# Side-chain swaps in a minibinder against a YdhG-like protein

The target is a bacterial protein containing a YdhG-like domain. Its binding site is a mostly helical surface where nonpolar side chains lie among charged ones.

Target sequence: MTNADPAFQTPSVAAAFAAFPDAARPHLLDLRRLILETAAQTPGVGALQEVLKWGQPAYLTAQSKSGSTIRLGVPKTGGVAIYTHCQTTLISDFRAILPDAFRYEGNRAILLDTGEALQEDRLCMFIASALTYHLRKRVSGKSLSEV

Starting minibinder, 94 residues: QKLSVEEQNARVRALFRIQLAEIRRALRGLGYSPDEIISIRREYRALFRRFRRRRAAARRARGEGGEEGAKADAKVEEQDEKEQKEHEERERRQ

In silico complex, binder last:
């Protein structure tokens, strides 16, 4: 029995996943599962709110306010993407440490091919960093990727 | 520039160590006890370990990475276990 996708929180998010290209949808659903699974096991994150932002599935730490919003989508160049707020240092910090792990776009995205297997362990670390972004800065005053 | 598998694994381990330190710092700032911090960090490490092993198993099933990849995976697991024991001992002493 394959793992079932967790129930969508709203019909509009379910519709957005259904509307993704067939080539992209399996990876986007896998990323969704990774986000939800990582949030459940990352301290301080709490429940995620699943909504649409600009038509894209978005995952907010609305209750805990621990992190920055993650969005999922299909970039114009194809494939799939994990988007973060461009004002954060999440992408630049991760790129500096693992420049070859992913294709990075500016300060806002990790870009993934639909033909490649997900690097779930590395994505988990990125997702956990995003979902704790503000929590880590609140307790440290200033948190840099270099420690 | 392309990093070797060994260099990539070392950097992943270093990043994970930084994340664990940040989690510890955040939990202390929120008033969690040392025992709570050990338990929470153990659960987080278990999550990461589960994903790492799932990815490694998938690569082995597809024949990717060959013998060098399998040796690198085993080394990562050995180092992770050693670091977990060392960290928990240090936390208990505080």
């Amino acid at each position: 029995m394959t793992n079932a996708d967790p129930a969508f929180q709203t019909p509009s998010v379910a519709a957005a996943f259904a509307a993704f290209p067939d080539a992209a949808r399996p990876h986007l659903l896998d990323l969704r599962r990774l986000i939800l699974e990582t949030a459940a096991q990352t301290p301080g994150v709490g429940a995620l709110q699943e909504v649409l932002k600009w038509g894209q599935p978005a995952y907010l730490t609305a209750q805990s306010k621990s992190g920055s919003t993650i969005r999922l989508g299909v970039p114009k160049t194809g494939g799939v993407a994990i988007y973060t707020h461009c004002q954060t240092t999440l992408i630049s910090d991760f790129r500096a440490i693992l420049p070859d792990a992913f294709r990075y776009e500016g300060n806002r995205a990790i870009l993934l091919d639909t033909g490649e297997a997900l690097q779930e362990d590395r994505l988990c670390m990125f997702i956990a960093s995003a979902l704790t972004y503000h929590l880590r800065k609140r307790v440290s005053g200033k948190s840099l990727s270099e420690v | 520039q392309k990093l070797s598998v060994e260099e990539q694994n070392a950097r992943v381990r270093a990043l994970f160590r930084i994340q664990l330190a940040e989690i510890r710092r955040a939990l202390r700032g929120l008033g969690y006890s040392p025992d709570e911090i050990i338990s929470i960090r153990r659960e987080y490490r278990a999550l990461f370990r589960r994903f790492r092993r799932r990815r490694a198993a998938a690569r082995r099933a597809r024949g990717e990475g060959g013998e060098e990849g399998a040796k690198a995976d085993a080394k990562v697991e050995e180092q992770d276990e050693k670091e977990q024991k060392e960290h928990e001992e240090r936390e208990r002493r505080q």

Binder helix 1 initially runs past target I97, L98, M125, S129 and R136, while helix 2 covers target T38, T42, C124 and A128 and reaches the acidic E37, E120 and D121.

Each trial makes swaps in the template, the best design so far. Structures and binding changes alike come from a model's predictions for each variant, not from measurements.

## Trial 1: Q19G and E22D

Problem: In binder helix 1, Q19 hydrogen-bonds to target S129 and the M125 backbone, and E22 forms a salt bridge with target R136. What happens with glycine and aspartate in their places?

Solution: Predicted affinity decreases sharply, and the template stays. The model cannot place this variant reliably. Glycine removes the amide and favors a helix less, while aspartate shortens the acid's reach, so either swap could be responsible.

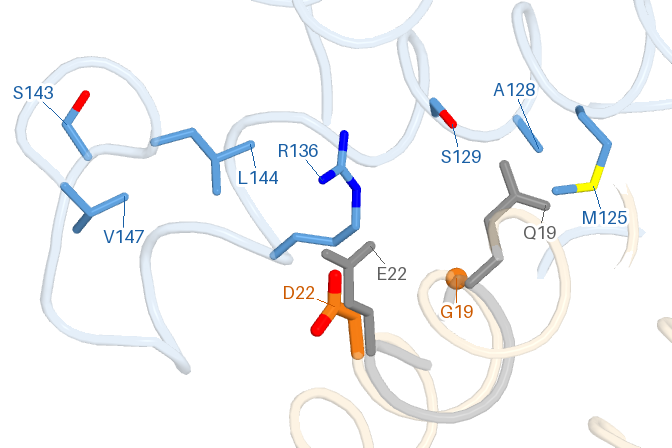
Q19G and E22D near target M125, S129 and R136, with old side chains gray, new ones orange and target residues blue. Dashes in these pictures mark polar contacts in a single prediction; the text goes by what most predictions agree on, which may be fewer bonds.

## Trial 2: K2R and R11I

Problem: Binder K2, in a loop, only grazes target D100. R11, in helix 1, rests against target I97 and hydrogen-bonds to its backbone. How do K2R and R11I fare?

Solution: They are predicted to diminish binding greatly and are dropped. No dependable binding arrangement emerges. Isoleucine's side chain cannot donate a hydrogen bond, which makes R11I the likelier cause, though it is not tested alone.

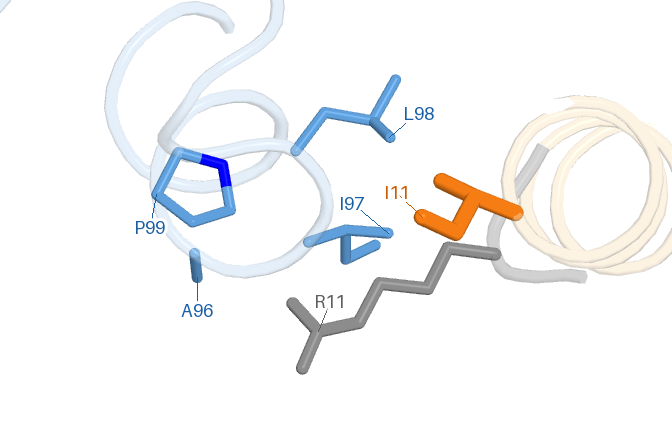
R11I beside target A96, I97, L98 and P99.

## Trial 3: V12A and Q19N

Problem: Binder V12, in helix 1, nestles among target L98, R122 and M125, while Q19 bonds to target S129 and M125. What does shortening both do?

Solution: The pair is expected to reduce affinity, so the template stands. A12 only skims valine's former neighbors, and N19 keeps the S129 bond but loses M125. Both side chains may be too short to engage this patch fully.

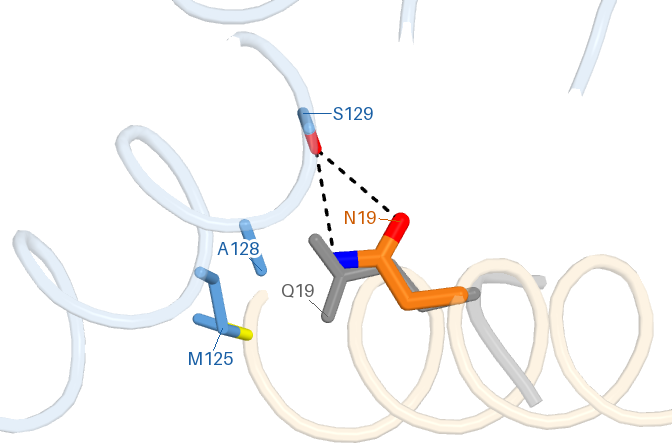
Q19N with target M125, A128 and S129.

## Trial 4: Q8E and V12L

Problem: Binder Q8, in helix 1, hydrogen-bonds to target R122, and V12 touches target L98, R122 and M125. What follows from glutamate at 8 and leucine at 12?

Solution: Predicted affinity increases, and this variant becomes the template. E8 forms a salt bridge with R122 and touches L98, though it lies near the like-charged target D100. L12 meets target D121, R122 and M125. The new charge pair plausibly helps, but its share cannot be separated from leucine's.

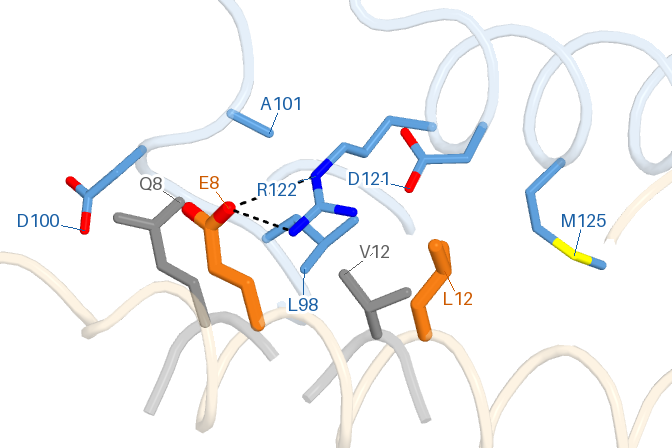
Q8E and V12L among target L98, D100, D121, R122 and M125.

## Trial 5: Y44S and R54N

Problem: In binder helix 2, Y44 lies against target T42, P43 and A128, and R54 forms salt bridges with target E37 and E120. How do serine and asparagine compare?

Solution: These swaps are predicted to diminish binding and are not kept. S44 hydrogen-bonds to the target Q41 backbone, and N54 to E120. Those bonds probably do not repay the loss of the ring's surface and the salt bridges.

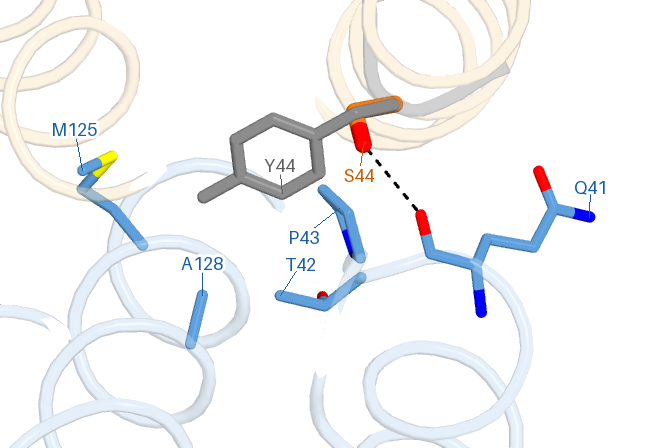
Y44S near target Q41, T42, P43 and A128.

## Trial 6: Q19V and E43S

Problem: Binder Q19 now touches target M125, S129 and R136, with a hydrogen bond to S129. E43, in helix 2, just brushes target Q41. What do valine and serine bring?

Solution: Predicted affinity decreases, leaving the template as it is. V19 contacts target M125 and L144, and S43 remains at the fringe of Q41. Valine cannot make the S129 hydrogen bond, which may explain the decline.

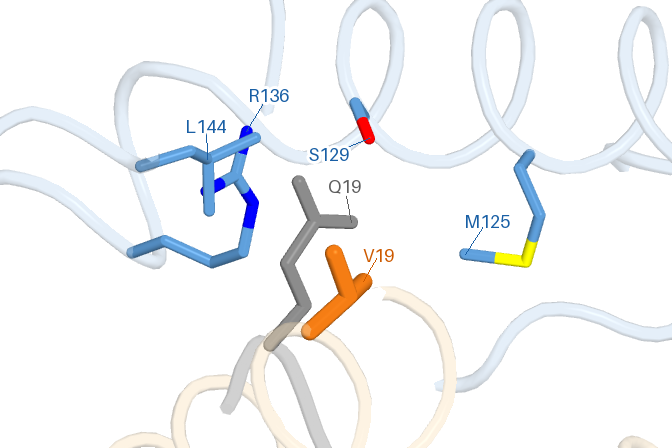
Q19V with target M125, S129, R136 and L144.

## Trial 7: L12V and F51Y

Problem: Binder L12 touches target D121, R122 and M125. F51, in helix 2, sits among target L34, E37, E120, D121 and C124. What if valine returns and the ring gains a hydroxyl?

Solution: The combination is expected to enhance affinity and becomes the template. The binder shifts, placing Y51 against target C124, M125 and A128, and V12 against M125. Binder E22 gains a salt bridge with target K137, while binder R11 and R25 gain hydrogen bonds to the backbones of target A96 and R136, respectively. The benefit may come from this new seating more than from either side chain itself.

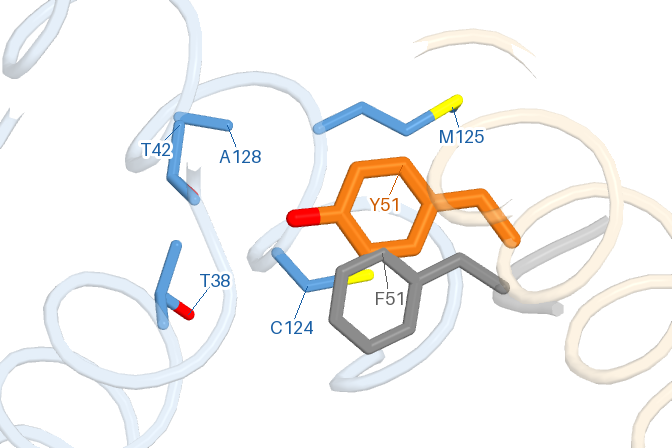
F51Y near target C124, M125 and A128, with the old binder laid onto the new pose.

## Trial 8: R11I and G29R

Problem: Binder R11 now hydrogen-bonds to the backbones of target A96 and I97. G29, further along helix 1, has no lasting target contact. What comes of isoleucine at 11 and arginine at 29?

Solution: Predicted affinity decreases steeply, and neither swap carries forward. The binder's placement becomes uncertain. R11I has now fared this way with different companions, suggesting that arginine's hold on the target backbone matters.

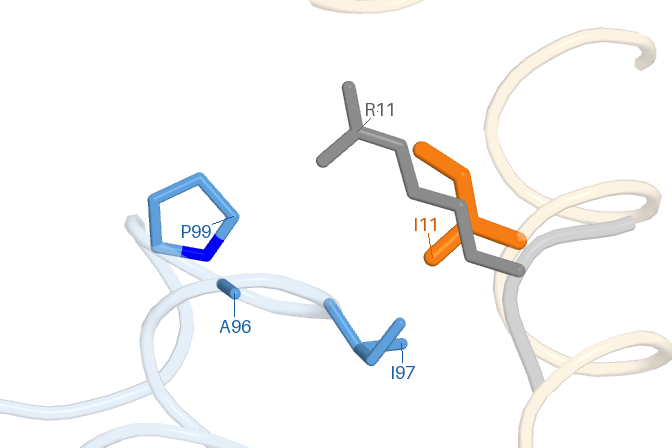
R11I alongside target A96, I97 and P99.

## Trial 9: V12E and Y44L

Problem: Binder V12 leans on target M125. Y44 touches target T42, P43 and T132 and hydrogen-bonds to the P43 backbone. How do glutamate and leucine perform here?

Solution: They are expected to reduce affinity greatly, so the template holds. The modelled complex is too uncertain to read. Glutamate would put a charge against nonpolar methionine, and leucine lacks tyrosine's reach and hydroxyl; either might upset the interface.

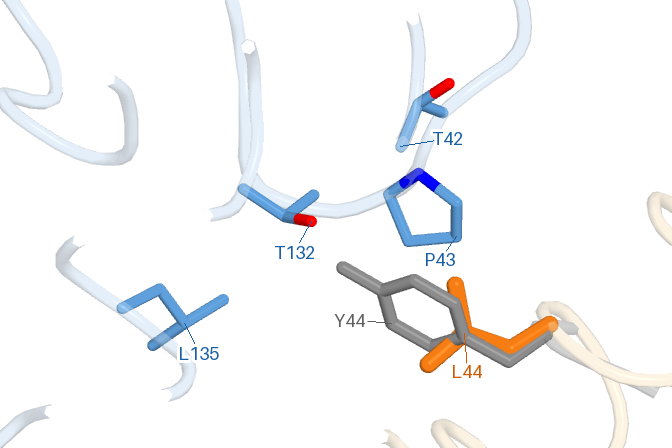
Y44L near target T42, P43 and T132, with the variant laid onto the template's pose.

## Trial 10: F16H and L30E

Problem: In binder helix 1, F16 contacts target M125 and L30 contacts target R138. What is the effect of the more polar histidine and glutamate?

Solution: Predicted affinity is about the same, and the template is retained. H16 still meets M125, E30 hardly reaches R138, and the binder's G29 backbone gains a hydrogen bond to target S140. An acid placed near an arginine does not necessarily form a salt bridge.

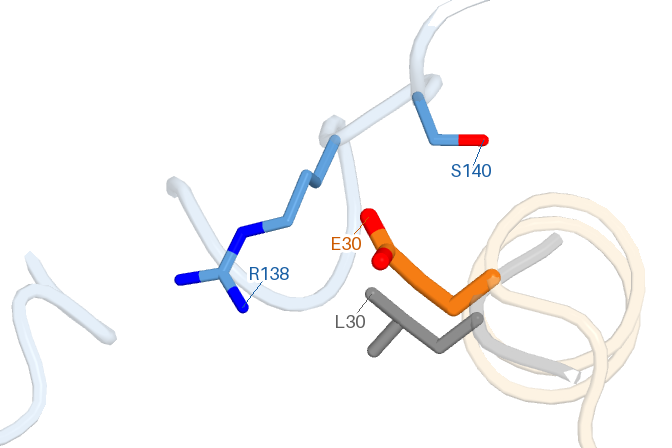
L30E beside target R138 and S140.

## Trial 11: L30F and Y44D

Problem: Binder L30 rests on target R138, while Y44 spans target T42, P43 and T132. What happens with phenylalanine at 30 and aspartate at 44?

Solution: The swaps are predicted to diminish binding severely and are set aside. The model settles on no trustworthy arrangement. Tyrosine's loss is the likelier cause, since variants with serine or leucine there also decline, but L30F may contribute.

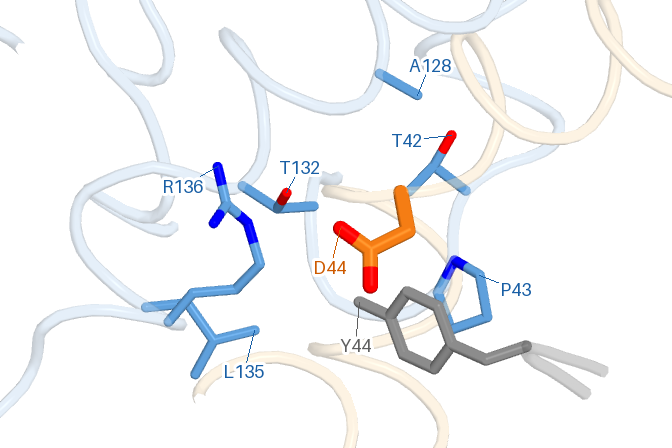
Y44D near target T42, P43 and T132, with the variant overlaid on the template's pose.

## Trial 12: E8I and R54F

Problem: Binder E8 pairs with target R122 and touches L98. Binder R54 pairs with target E120 and touches D121, but lies near the like-charged target R33. How do nonpolar replacements fare?

Solution: Predicted affinity decreases greatly, so both charged residues stay. New contacts cannot be assigned with confidence. Neither replacement can form a salt bridge, and nonpolar side chains probably suit these charged surroundings poorly.

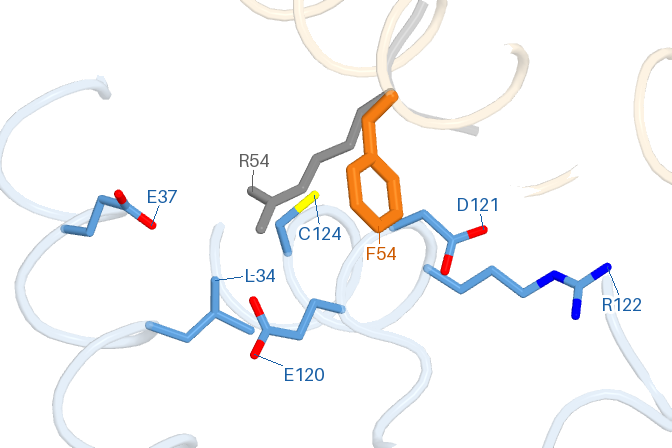
R54F near target E37, E120 and D121, with the variant laid onto the template's pose.

## Trial 13: R41M and Y51F

Problem: Binder R41, in helix 2, makes no consistent target contact, and Y51 lies against target C124, M125 and A128. What do methionine at 41 and a return to phenylalanine at 51 do?

Solution: They are predicted to boost binding, and the variant becomes the template. F51 keeps tyrosine's neighbors, and M41 stays clear of the target. Binder R11 gains contact with target L98 but loses its A96 bond. The hydroxyl appears unnecessary in this seating, but the contacts do not explain the gain.

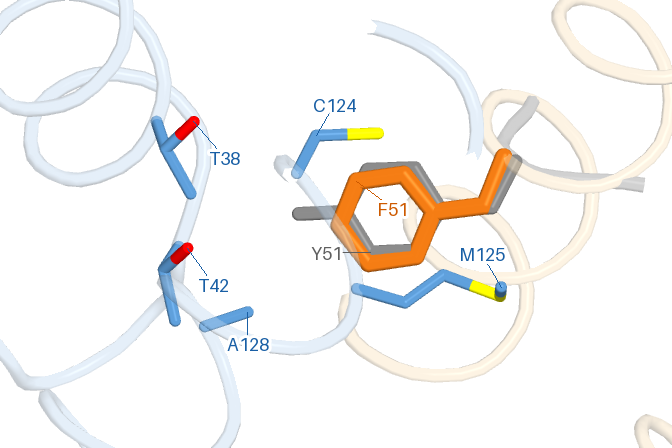
Y51F with target C124, M125 and A128.

## Trial 14: E22Q and R50H

Problem: Binder E22 forms salt bridges with target R136 and K137, and R50, in helix 2, hydrogen-bonds to the target Q41 backbone. What follows from glutamine and histidine?

Solution: The pair is expected to reduce affinity sharply and is not adopted. The binder shifts. Q22 still touches and hydrogen-bonds to R136 but has no salt bridges, and H50 makes no stable target contact. The lost charge pairing, the lost backbone bond or both may be responsible.

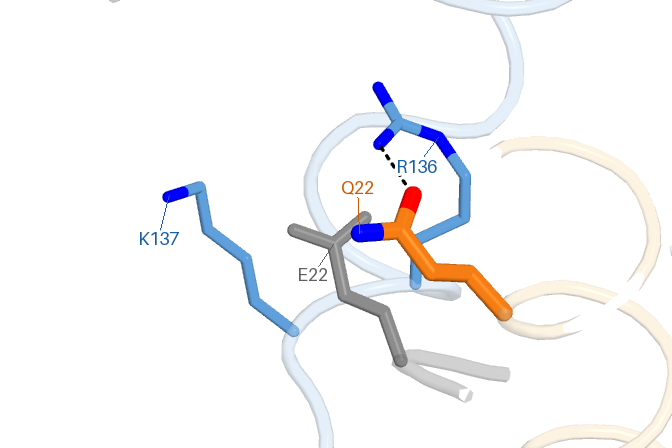
E22Q beside target R136 and K137.

## Trial 15: G69D and A70E

Problem: Binder G69 and A70 sit in helix 3, without steady contact with the target. What does making both acidic do?

Solution: Predicted affinity is essentially unchanged, and the template stays. Neither new residue engages the target, although binder K2 and L3 pick up contacts around target P99 and D100. The swapped positions are probably too remote to matter much.

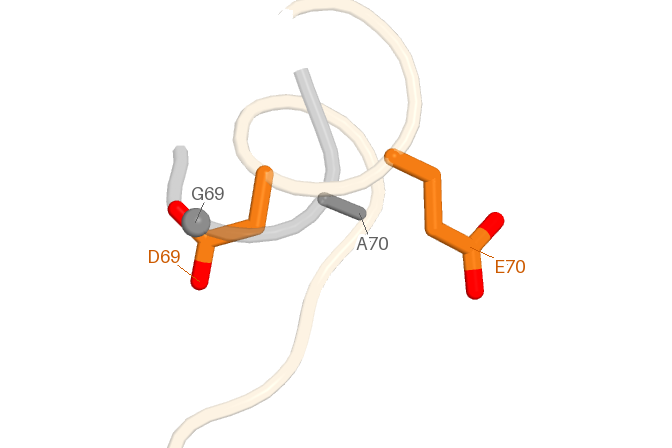
G69D and A70E, with no target residue close enough to be drawn.

## The overall best design

The best design is the template from trial 13: QKLSVEEENARVRALFRIQLAEIRRALRGLGYSPDEIISIMREYRALFRRFRRRRAAARRARGEGGEEGAKADAKVEEQDEKEQKEHEERERRQ

Its predicted affinity is far higher than the starting design's, and its interface is modelled with confidence. Because positions 12 and 51 return to their original residues, it differs from the start only by Q8E and R41M. Neither is tested alone, and the binder also sits differently on the target.

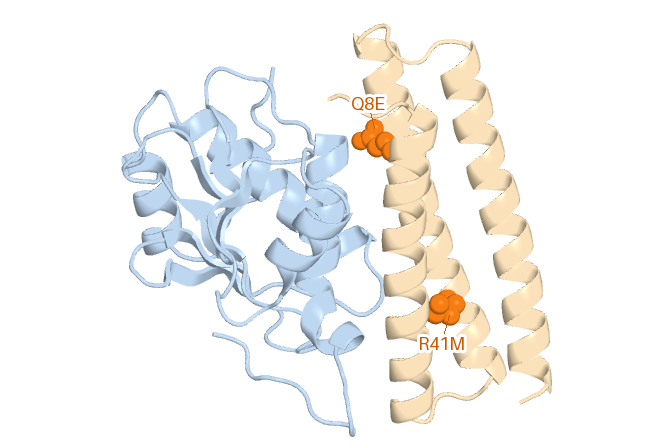
The whole final complex, with the target pale blue, the binder pale orange and the Q8E and R41M side chains as orange spheres.

## What this target wants from a binder

Since the swaps come in pairs, preferences at single positions are inferences. At the center, the predictions favor nonpolar side chains: valine or leucine at binder position 12 against target M125, and an aromatic ring at 51 against target C124, M125 and A128. Binder L15, never swapped, covers target F94 and I97.

Around this center they favor hydrogen bonds from side chains with enough reach: binder R11 to the target I97 backbone, Q19 to target S129, and Y44 to the target P43 backbone. They also favor complementary charges, with binder E8 facing target R122, E22 facing target R136 and K137, and R54 facing target E120.

Histidine at binder position 16, glutamate at 30 and acids at 69 and 70 appear tolerated. The predictions disfavor variants that shorten Q19, replace R11 or Y44, put alanine or glutamate at 12, shorten E22, or remove the charges that form the salt bridges.